Researcher: The target is cutinase from Puccinia: MAYTSMAKDIISVVPGGVLHDIVYSSSAEYMRTPKEGAQSGLKYLKEQVKNCPKMVFVLMGYSKGAMVVTQILASKELPAGKVVAVVLFGNPYYQAGLPQNKCSAKTGKGIATNNAMMVAAPQVYVPLIWDCCNTGDMICFGGTNMGPHLQYGSKKDDAKTFIISKLKPALAKGKSGGRKDTSK

The starting binder is: DIVEKLYAIYDELLDAGQEENARVFLEFIEDYKEAAESGNDVPSEDEVFDIVGVYFLSISEEFLAFVESLR

A model of the two together, with the target as the first chain:
């Protein structure tokens, strides 16, 4: 997922942001790798807040990266009030009928929702989440076609609009440079 | 080349007796090739491997280790 073009466009409208990629293990122990990524992202967020207490964050995740972002949101270690927008594409935790849900899928559920490791974002973050699932996506919808999972490029403009709508008010209150966390 | 690695995964599915999963994965390879021809929104090689791992996580630890060995 090419977050660089989105970040560049957002920075042109809301200067002062930087892009940070979350590094995590790509081992065959899939359920553990999202947890390790979430720990890495939390460490980075806490260090940035320590160094710049007015900093705010936008979290973006695609596919497995959406699991990492969701686990960051669910962590009790996440500093309150610092994440101001969340954008997810092809989320394995997706469940139809939730208020944060976006894009074409009106039914279905993600491939990880029947897993003992299912994670849901806390309710406080629901107004900040843009959770995008295309109908038929094998990962977030429960379909059999990978094509929809590869076609989130057309949703970037809508995601960008959502991010800016959350980021501008948050920065007006705190006068901080925005930061964006992504996975892979 | 990522496409060569994807065909290796397909062959491994066949060797493991996963005929239905192999058939579905062959369609994934075609969808990937079409997406790669369409431009800048193609997932990275790492993202493709993550997608494969998420979709096939229930097959076996041996299969997932094979997939990771290609990364």
């Amino acid at each position: 997922m090419a977050y660089t073009s989105m970040a560049k466009d957002i920075i042109s409208v809301v200067p002062g942001g930087v892009l940070h990629d979350i590094v995590y293990s790509s081992s065959a122990e899939y359920m553990r790798t999202p947890k390790e990524g979430a720990q890495s992202g939390l460490k980075y967020l806490k260090e940035q807040v320590k160094n710049c207490p007015k900093m705010v964050f936008v979290l973006m995740g695609y596919s497995k990266g959406a699991m990492v972002v969701t686990q960051i949101l669910a962590s009790k270690e996440l500093p309150a009030g610092k994440v101001v927008a969340v954008v997810l594409f092809g989320n394995p935790y997706y469940q139809a009928g939730l208020p944060q849900n976006k894009c074409s899928a009106k039914t279905g559920k993600g491939i990880a929702t029947n897993n003992a490791m299912m994670v849901a974002a806390p309710q406080v973050y629901v107004p900040l989440i843009w959770d995008c699932c295309n109908t038929g996506d094998m990962i977030c919808f429960g379909g059999t076609n990978m094509g929809p999972h590869l076609q989130y490029g057309s949703k970037k403009d809508d995601a960008k609009t959502f991010i800016i709508s959350k980021l501008k008010p948050a920065l007006a209150k705190g006068k901080s440079g925005g930061r964006k966390d992504t996975s892979k | 080349d990522i496409v060569e690695k994807l065909y290796a995964i397909y062959d491994e599915l066949l060797d493991a007796g996963q005929e239905e999963n192999a058939r579905v994965f062959l369609e994934f390879i075609e969808d990937y090739k079409e997406a790669a021809e369409s431009g800048n929104d193609v997932p990275s090689e790492d993202e493709v491997f993550d997608i494969v791992g998420v979709y096939f996580l229930s097959i076996s630890e041996e299969f997932l280790a094979f997939v990771e060995s290609l990364r």

All structures and binding outcomes here are computed, and none are measured.

What does E61M do in the binder's fourth helix?

Modeller: Predicted binding is greatly reduced. Glu61 has no lasting target contact, yet with methionine the binder cannot be placed reliably. The contacts don't explain why.

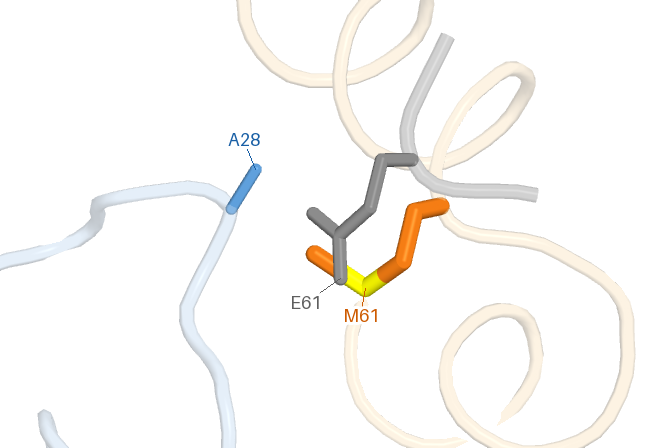
E61M overlaid on the parent's pose near target Ala28, with the old side chain gray, the new orange and target residues blue. In every panel, a dashed line is a polar contact in that particular model; the description keeps to bonds found in a majority of the models.

Researcher: And Y55W in helix 3 with E68Y in helix 4?

Modeller: The pair is computed to be unfavorable. Tyr55 rests against target Ile111, Met138 and Ile139, while Glu68 grazes target Ser26. The pose becomes uncertain; tryptophan may crowd that hydrophobic patch, but either substitution could be responsible.

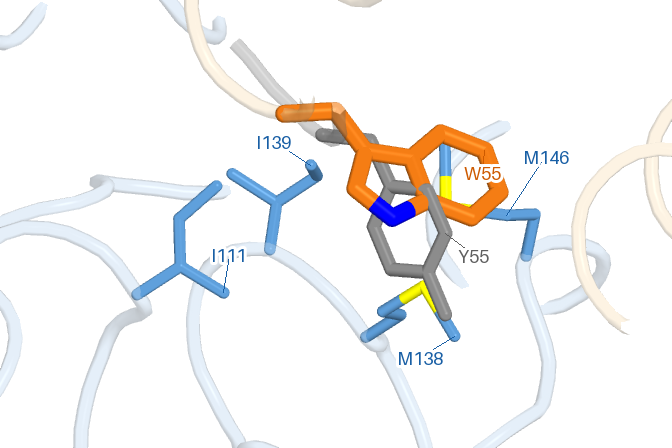
Y55W with target Ile111, Met138, Ile139 and Met146.

Researcher: What about E27K in helix 2?

Modeller: Predicted binding is improved, making this the parent sequence. Neither side chain steadily touches the target, so the charge reversal presumably acts indirectly. Binder Val24, Ile51 and Val54 gain contacts with target Thr144, Ile139 and Pro92, respectively.

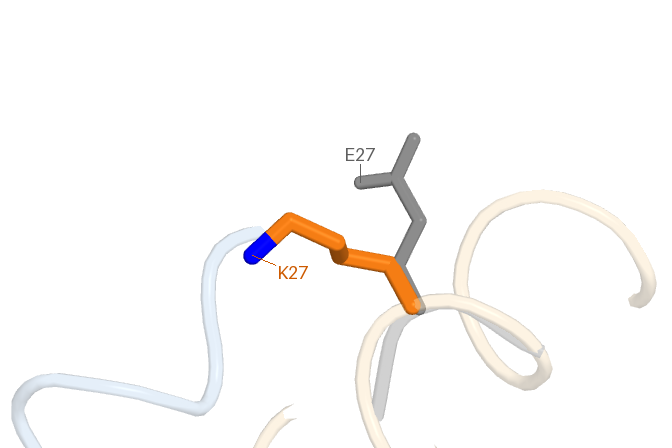
E27K, with no target residue close enough to draw.

Researcher: V24I in helix 2 with L57M in helix 3?

Modeller: A predicted gain, and both carry forward. Ile24 keeps valine's contact with target Thr144. Met57 retains target Met117 and adds Ile111, perhaps through its longer, flexible chain. Binder Asp46 also gains a salt bridge to target Arg32.

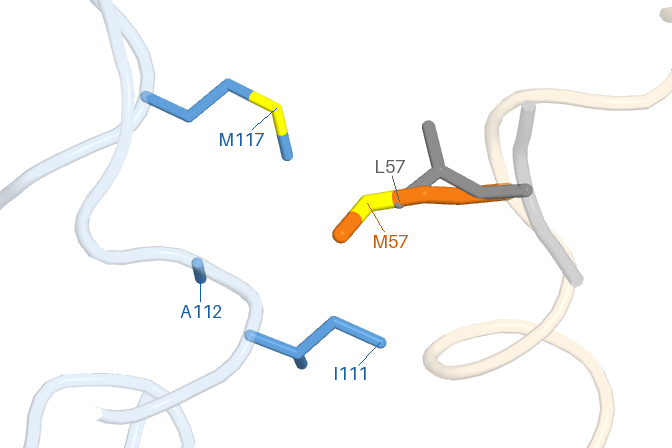
L57M with target Ile111, Ala112 and Met117.

Researcher: How does I51L fare in helix 3?

Modeller: It is predicted to be very harmful. Ile51 nestles among target Tyr62, Ile139, Met146 and His149; leucine picks up Met138 but loses Tyr62 and Met146. Binder Asp31 also loses its hydrogen bond to the backbone of target Gly147. Shape seems to matter here beyond hydrophobicity.

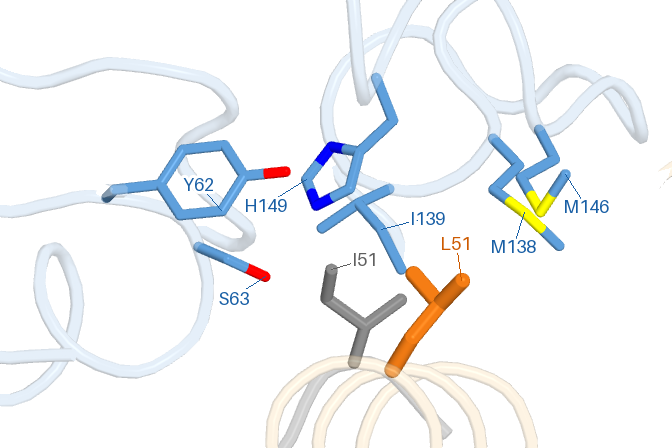
I51L with target Tyr62, Met138, Ile139, Met146 and His149.

Researcher: And E47R, in the same helix?

Modeller: The predicted effect is negative. Glu47 lies against target Tyr62 and hydrogen-bonds to the backbone of target Met1. Arginine, longer and oppositely charged, keeps neither contact, and binder Asp46 loses its bridge to target Arg32.

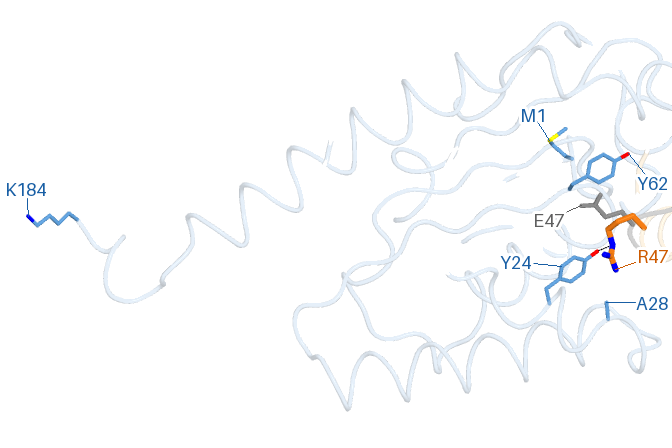
E47R with target Met1, Tyr62 and Lys184.

Researcher: What of D46Y and M57W in helix 3, with L64W in helix 4?

Modeller: A large predicted loss. Asp46 pairs with target Arg32 and Lys184, Met57 touches target Ile111 and Met117, and Leu64 touches target Met31. With the aromatics, no reliable pose emerges. Lost charge and added bulk are both plausible causes.

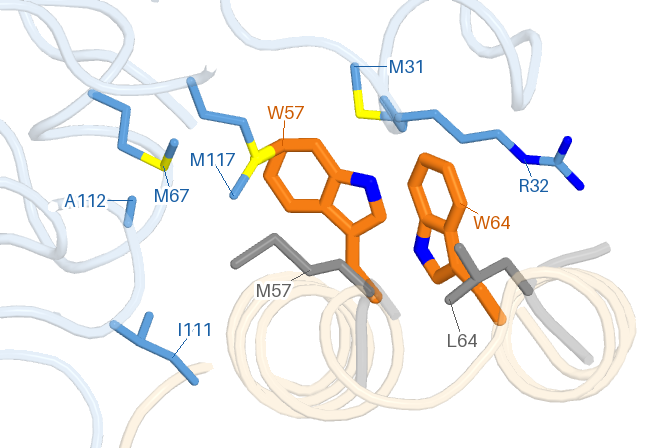
M57W and L64W with target Met31, Ile111 and Met117.

Researcher: K27Y in helix 2 with I51H in helix 3?

Modeller: Predicted binding is sharply reduced. Lys27 only brushes target Asn145, whereas Ile51 sits among target Tyr62, Ile139, Met146 and His149. The new pose is uncertain. A polar ring may suit that largely hydrophobic pocket poorly, though its effect isn't isolated.

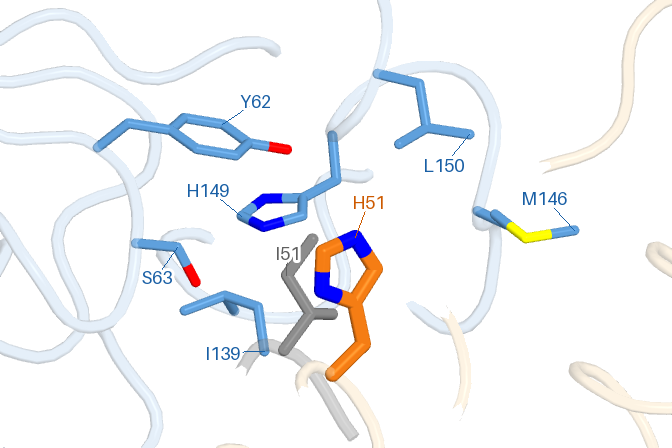
I51H with target Tyr62, Ile139, Met146 and His149.

Researcher: What does G53E do in helix 3?

Modeller: It is predicted to be helpful and joins the parent sequence. Glycine makes no lasting contact, while glutamate hydrogen-bonds to target Tyr30 and forms a salt bridge with target Lys64. The pose shifts, bringing binder Tyr55 onto target Met146 and binder Met57 onto target Pro34, although the Asp31 hydrogen bond and Asp46 bridge to target Arg32 disappear.

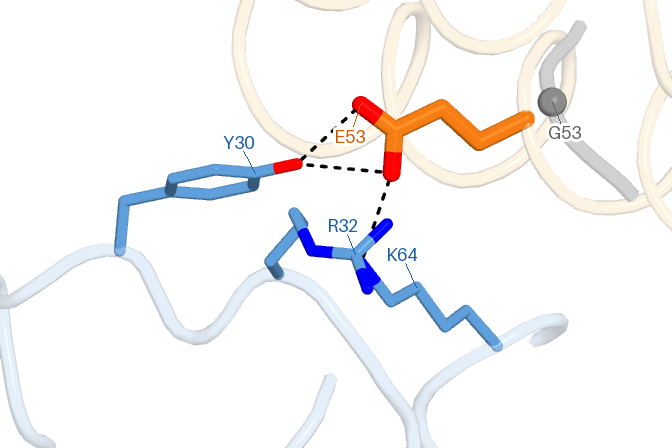
G53E with target Tyr30, Arg32 and Lys64.

Researcher: I24N and Y32M, both in helix 2?

Modeller: The predicted effect is strongly negative. Ile24 touches target Met138 and Thr144; polar asparagine keeps only Thr144. Met32 meets target Leu150 more fully than tyrosine does, but binder Pro43 and Glu47 lose target Tyr62, suggesting a wider loosening.

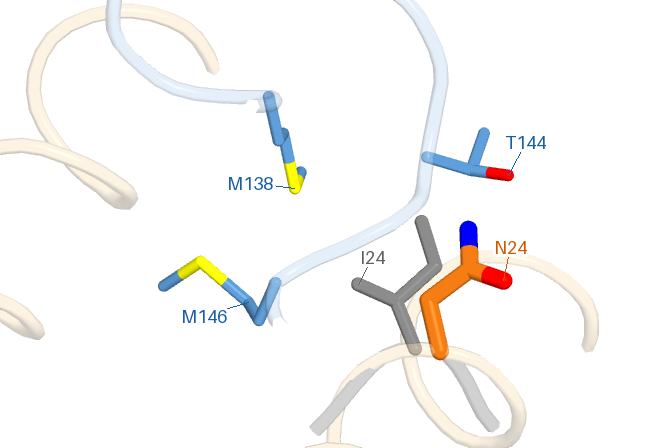
I24N with target Met138, Thr144 and Met146.

Researcher: And E53I in helix 3?

Modeller: Predicted binding is reduced. Isoleucine cannot reproduce glutamate's bonds to target Tyr30 and Lys64, and merely skims target Arg32 and Lys64. This positively charged patch appears to prefer an acid.

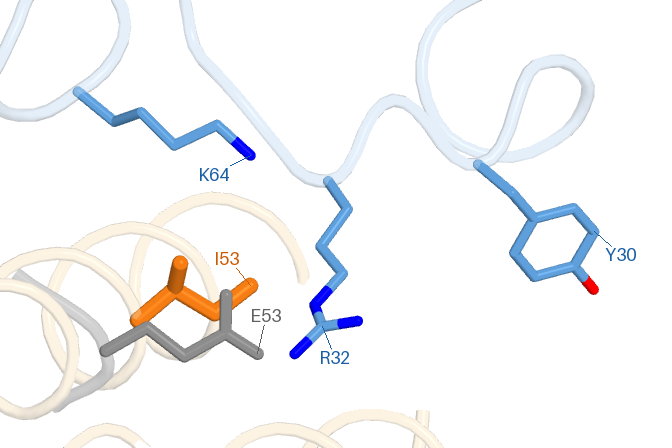
E53I with target Tyr30, Arg32 and Lys64.

Researcher: P43Y in the loop before helix 3, with R71K at the C-terminus?

Modeller: Together they are computed to be unfavorable. Tyr43 keeps proline's contacts with target Tyr62 and Leu150, adding Met1 and a hydrogen bond to the Leu150 backbone. Lys71 touches target Ser26 instead of Tyr30. The pose moves, however, and binder Asp41 loses its bridge to target Lys156, so local gains may cost contacts elsewhere.

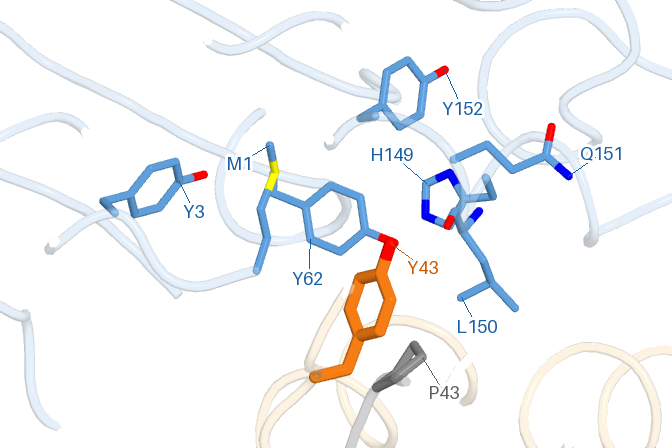
P43Y with target Met1, Tyr62 and Leu150.

Researcher: A35L, Y55F and L64V, in helices 2, 3 and 4?

Modeller: Predicted binding is improved, and all three are kept. Leu35 reaches target Leu150, which alanine does not, plausibly extending the hydrophobic interface. Phe55 holds target Met138 and Met146 without tyrosine's hydroxyl. Binder position 64 has no lasting contact either way. Their separate contributions are unknown.

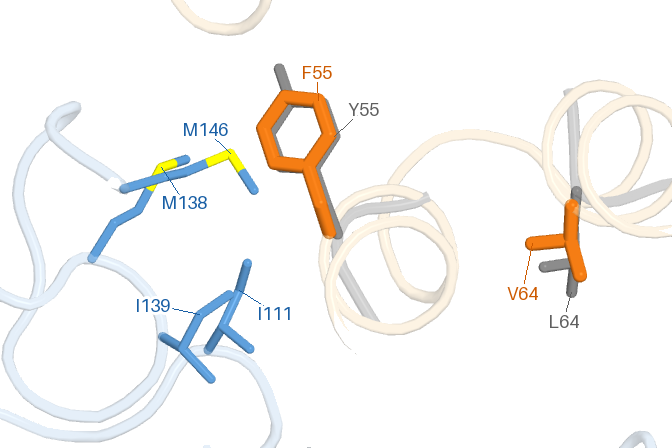
Y55F and L64V with target Ile111, Met138, Ile139 and Met146.

Researcher: F28S and D31I in helix 2, with E68V in helix 4?

Modeller: They are predicted to be very harmful. Phe28 spans target Met146 and Leu150, while small, polar serine keeps only Met146. Ile31 weakens aspartate's contact with target Gly147. Val68 loses glutamate's hydrogen bond to target Tyr30 and hardly reaches Arg32. The pose shifts, and any of these could contribute.

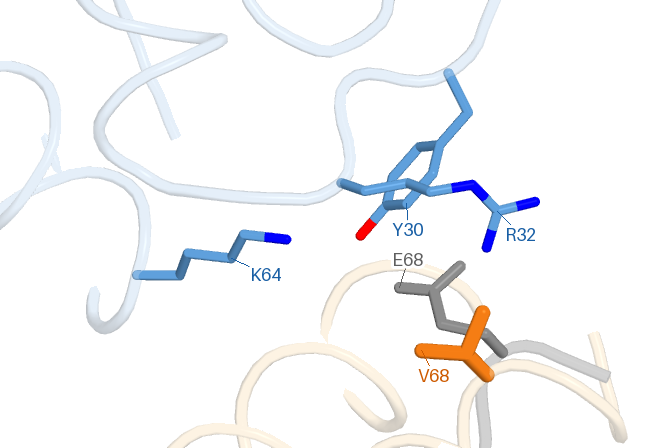
E68V with target Tyr30, Arg32 and Lys64.

Researcher: I24V and Y32H in helix 2, with P43L in the following loop?

Modeller: The predicted loss is large. The shorter Val24 keeps target Thr144 but gives up Met138 and Met146. His32, like tyrosine, only grazes target Leu150, and Leu43 loosens proline's hold on target Tyr62 and Leu150. Thinner hydrophobic contact is a likely explanation.

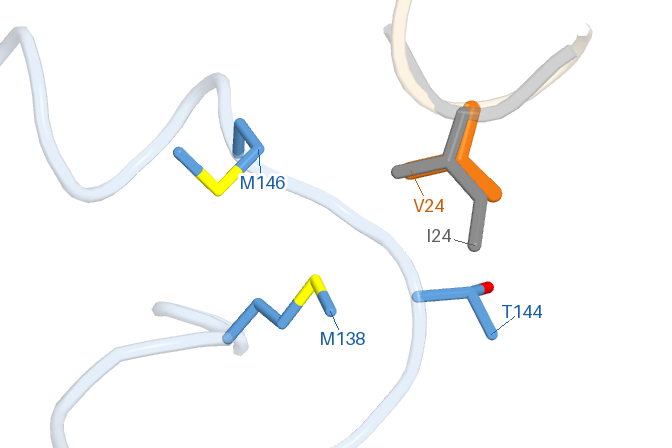
I24V with target Met138, Thr144 and Met146.

Researcher: V48M and V52A in helix 3, with A65E in helix 4?

Modeller: The predicted effect is positive, so this becomes the parent sequence. Met48 extends to target Leu150, which valine does not steadily touch. Binder positions 52 and 65 make no lasting contact before or after, and binder Phe25 gains target Met146. The added hydrophobic contact may help, but no substitution is isolated.

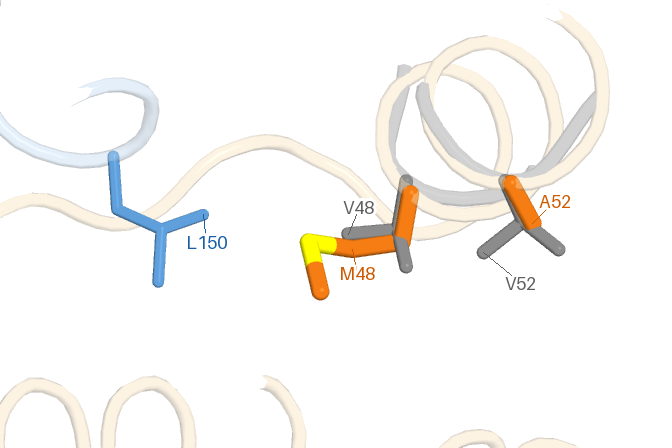
V48M and V52A with target Leu150.

Researcher: Which design is best overall?

Modeller: That last one, with a confidently modelled interface and greatly improved predicted binding over the start: DIVEKLYAIYDELLDAGQEENARIFLKFIEDYKELAESGNDVPSEDEMFDIAEVFFMSISEEFVEFVESLR

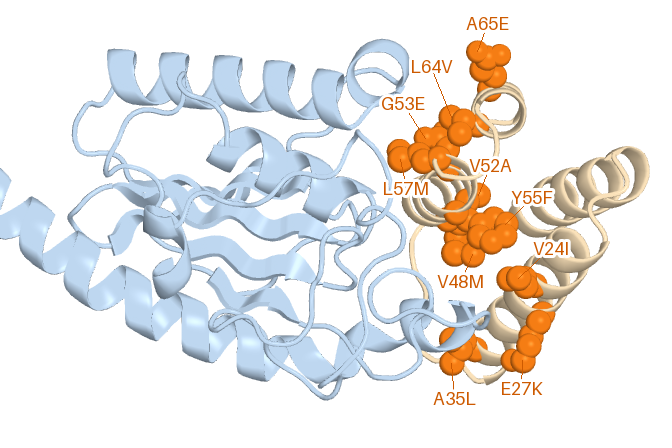
The final complex, with the target pale blue, the binder pale orange and side chains differing from the start as orange spheres.

Researcher: What does this target want from a binder?

Modeller: The predictions favor hydrophobic side chains from helices 2 and 3. Binder Ile24, Phe25, Phe28 and Phe55 cover the patch around target Met138 and Met146, while Phe28, Leu35, Pro43 and Met48 surround target Leu150. Binder Ile51 fits against target Tyr62 and His149, Val54 against Pro92 and Ile139, and Met57 against Pro34 and Met67.

Around these, they favor acids: binder Asp50 and Glu53 for target Lys64, Asp41 for Lys156, Glu61 for Arg32, and Glu47 beside Tyr62.

They disfavor leucine at binder position 51, arginine at 47, and hydrophobic replacements for Glu53 or Glu61. Less certainly, since these come in combinations, they argue against smaller or polar residues at 24 and 28, histidine at 51, replacing Pro43, and tryptophan at 55, 57 or 64.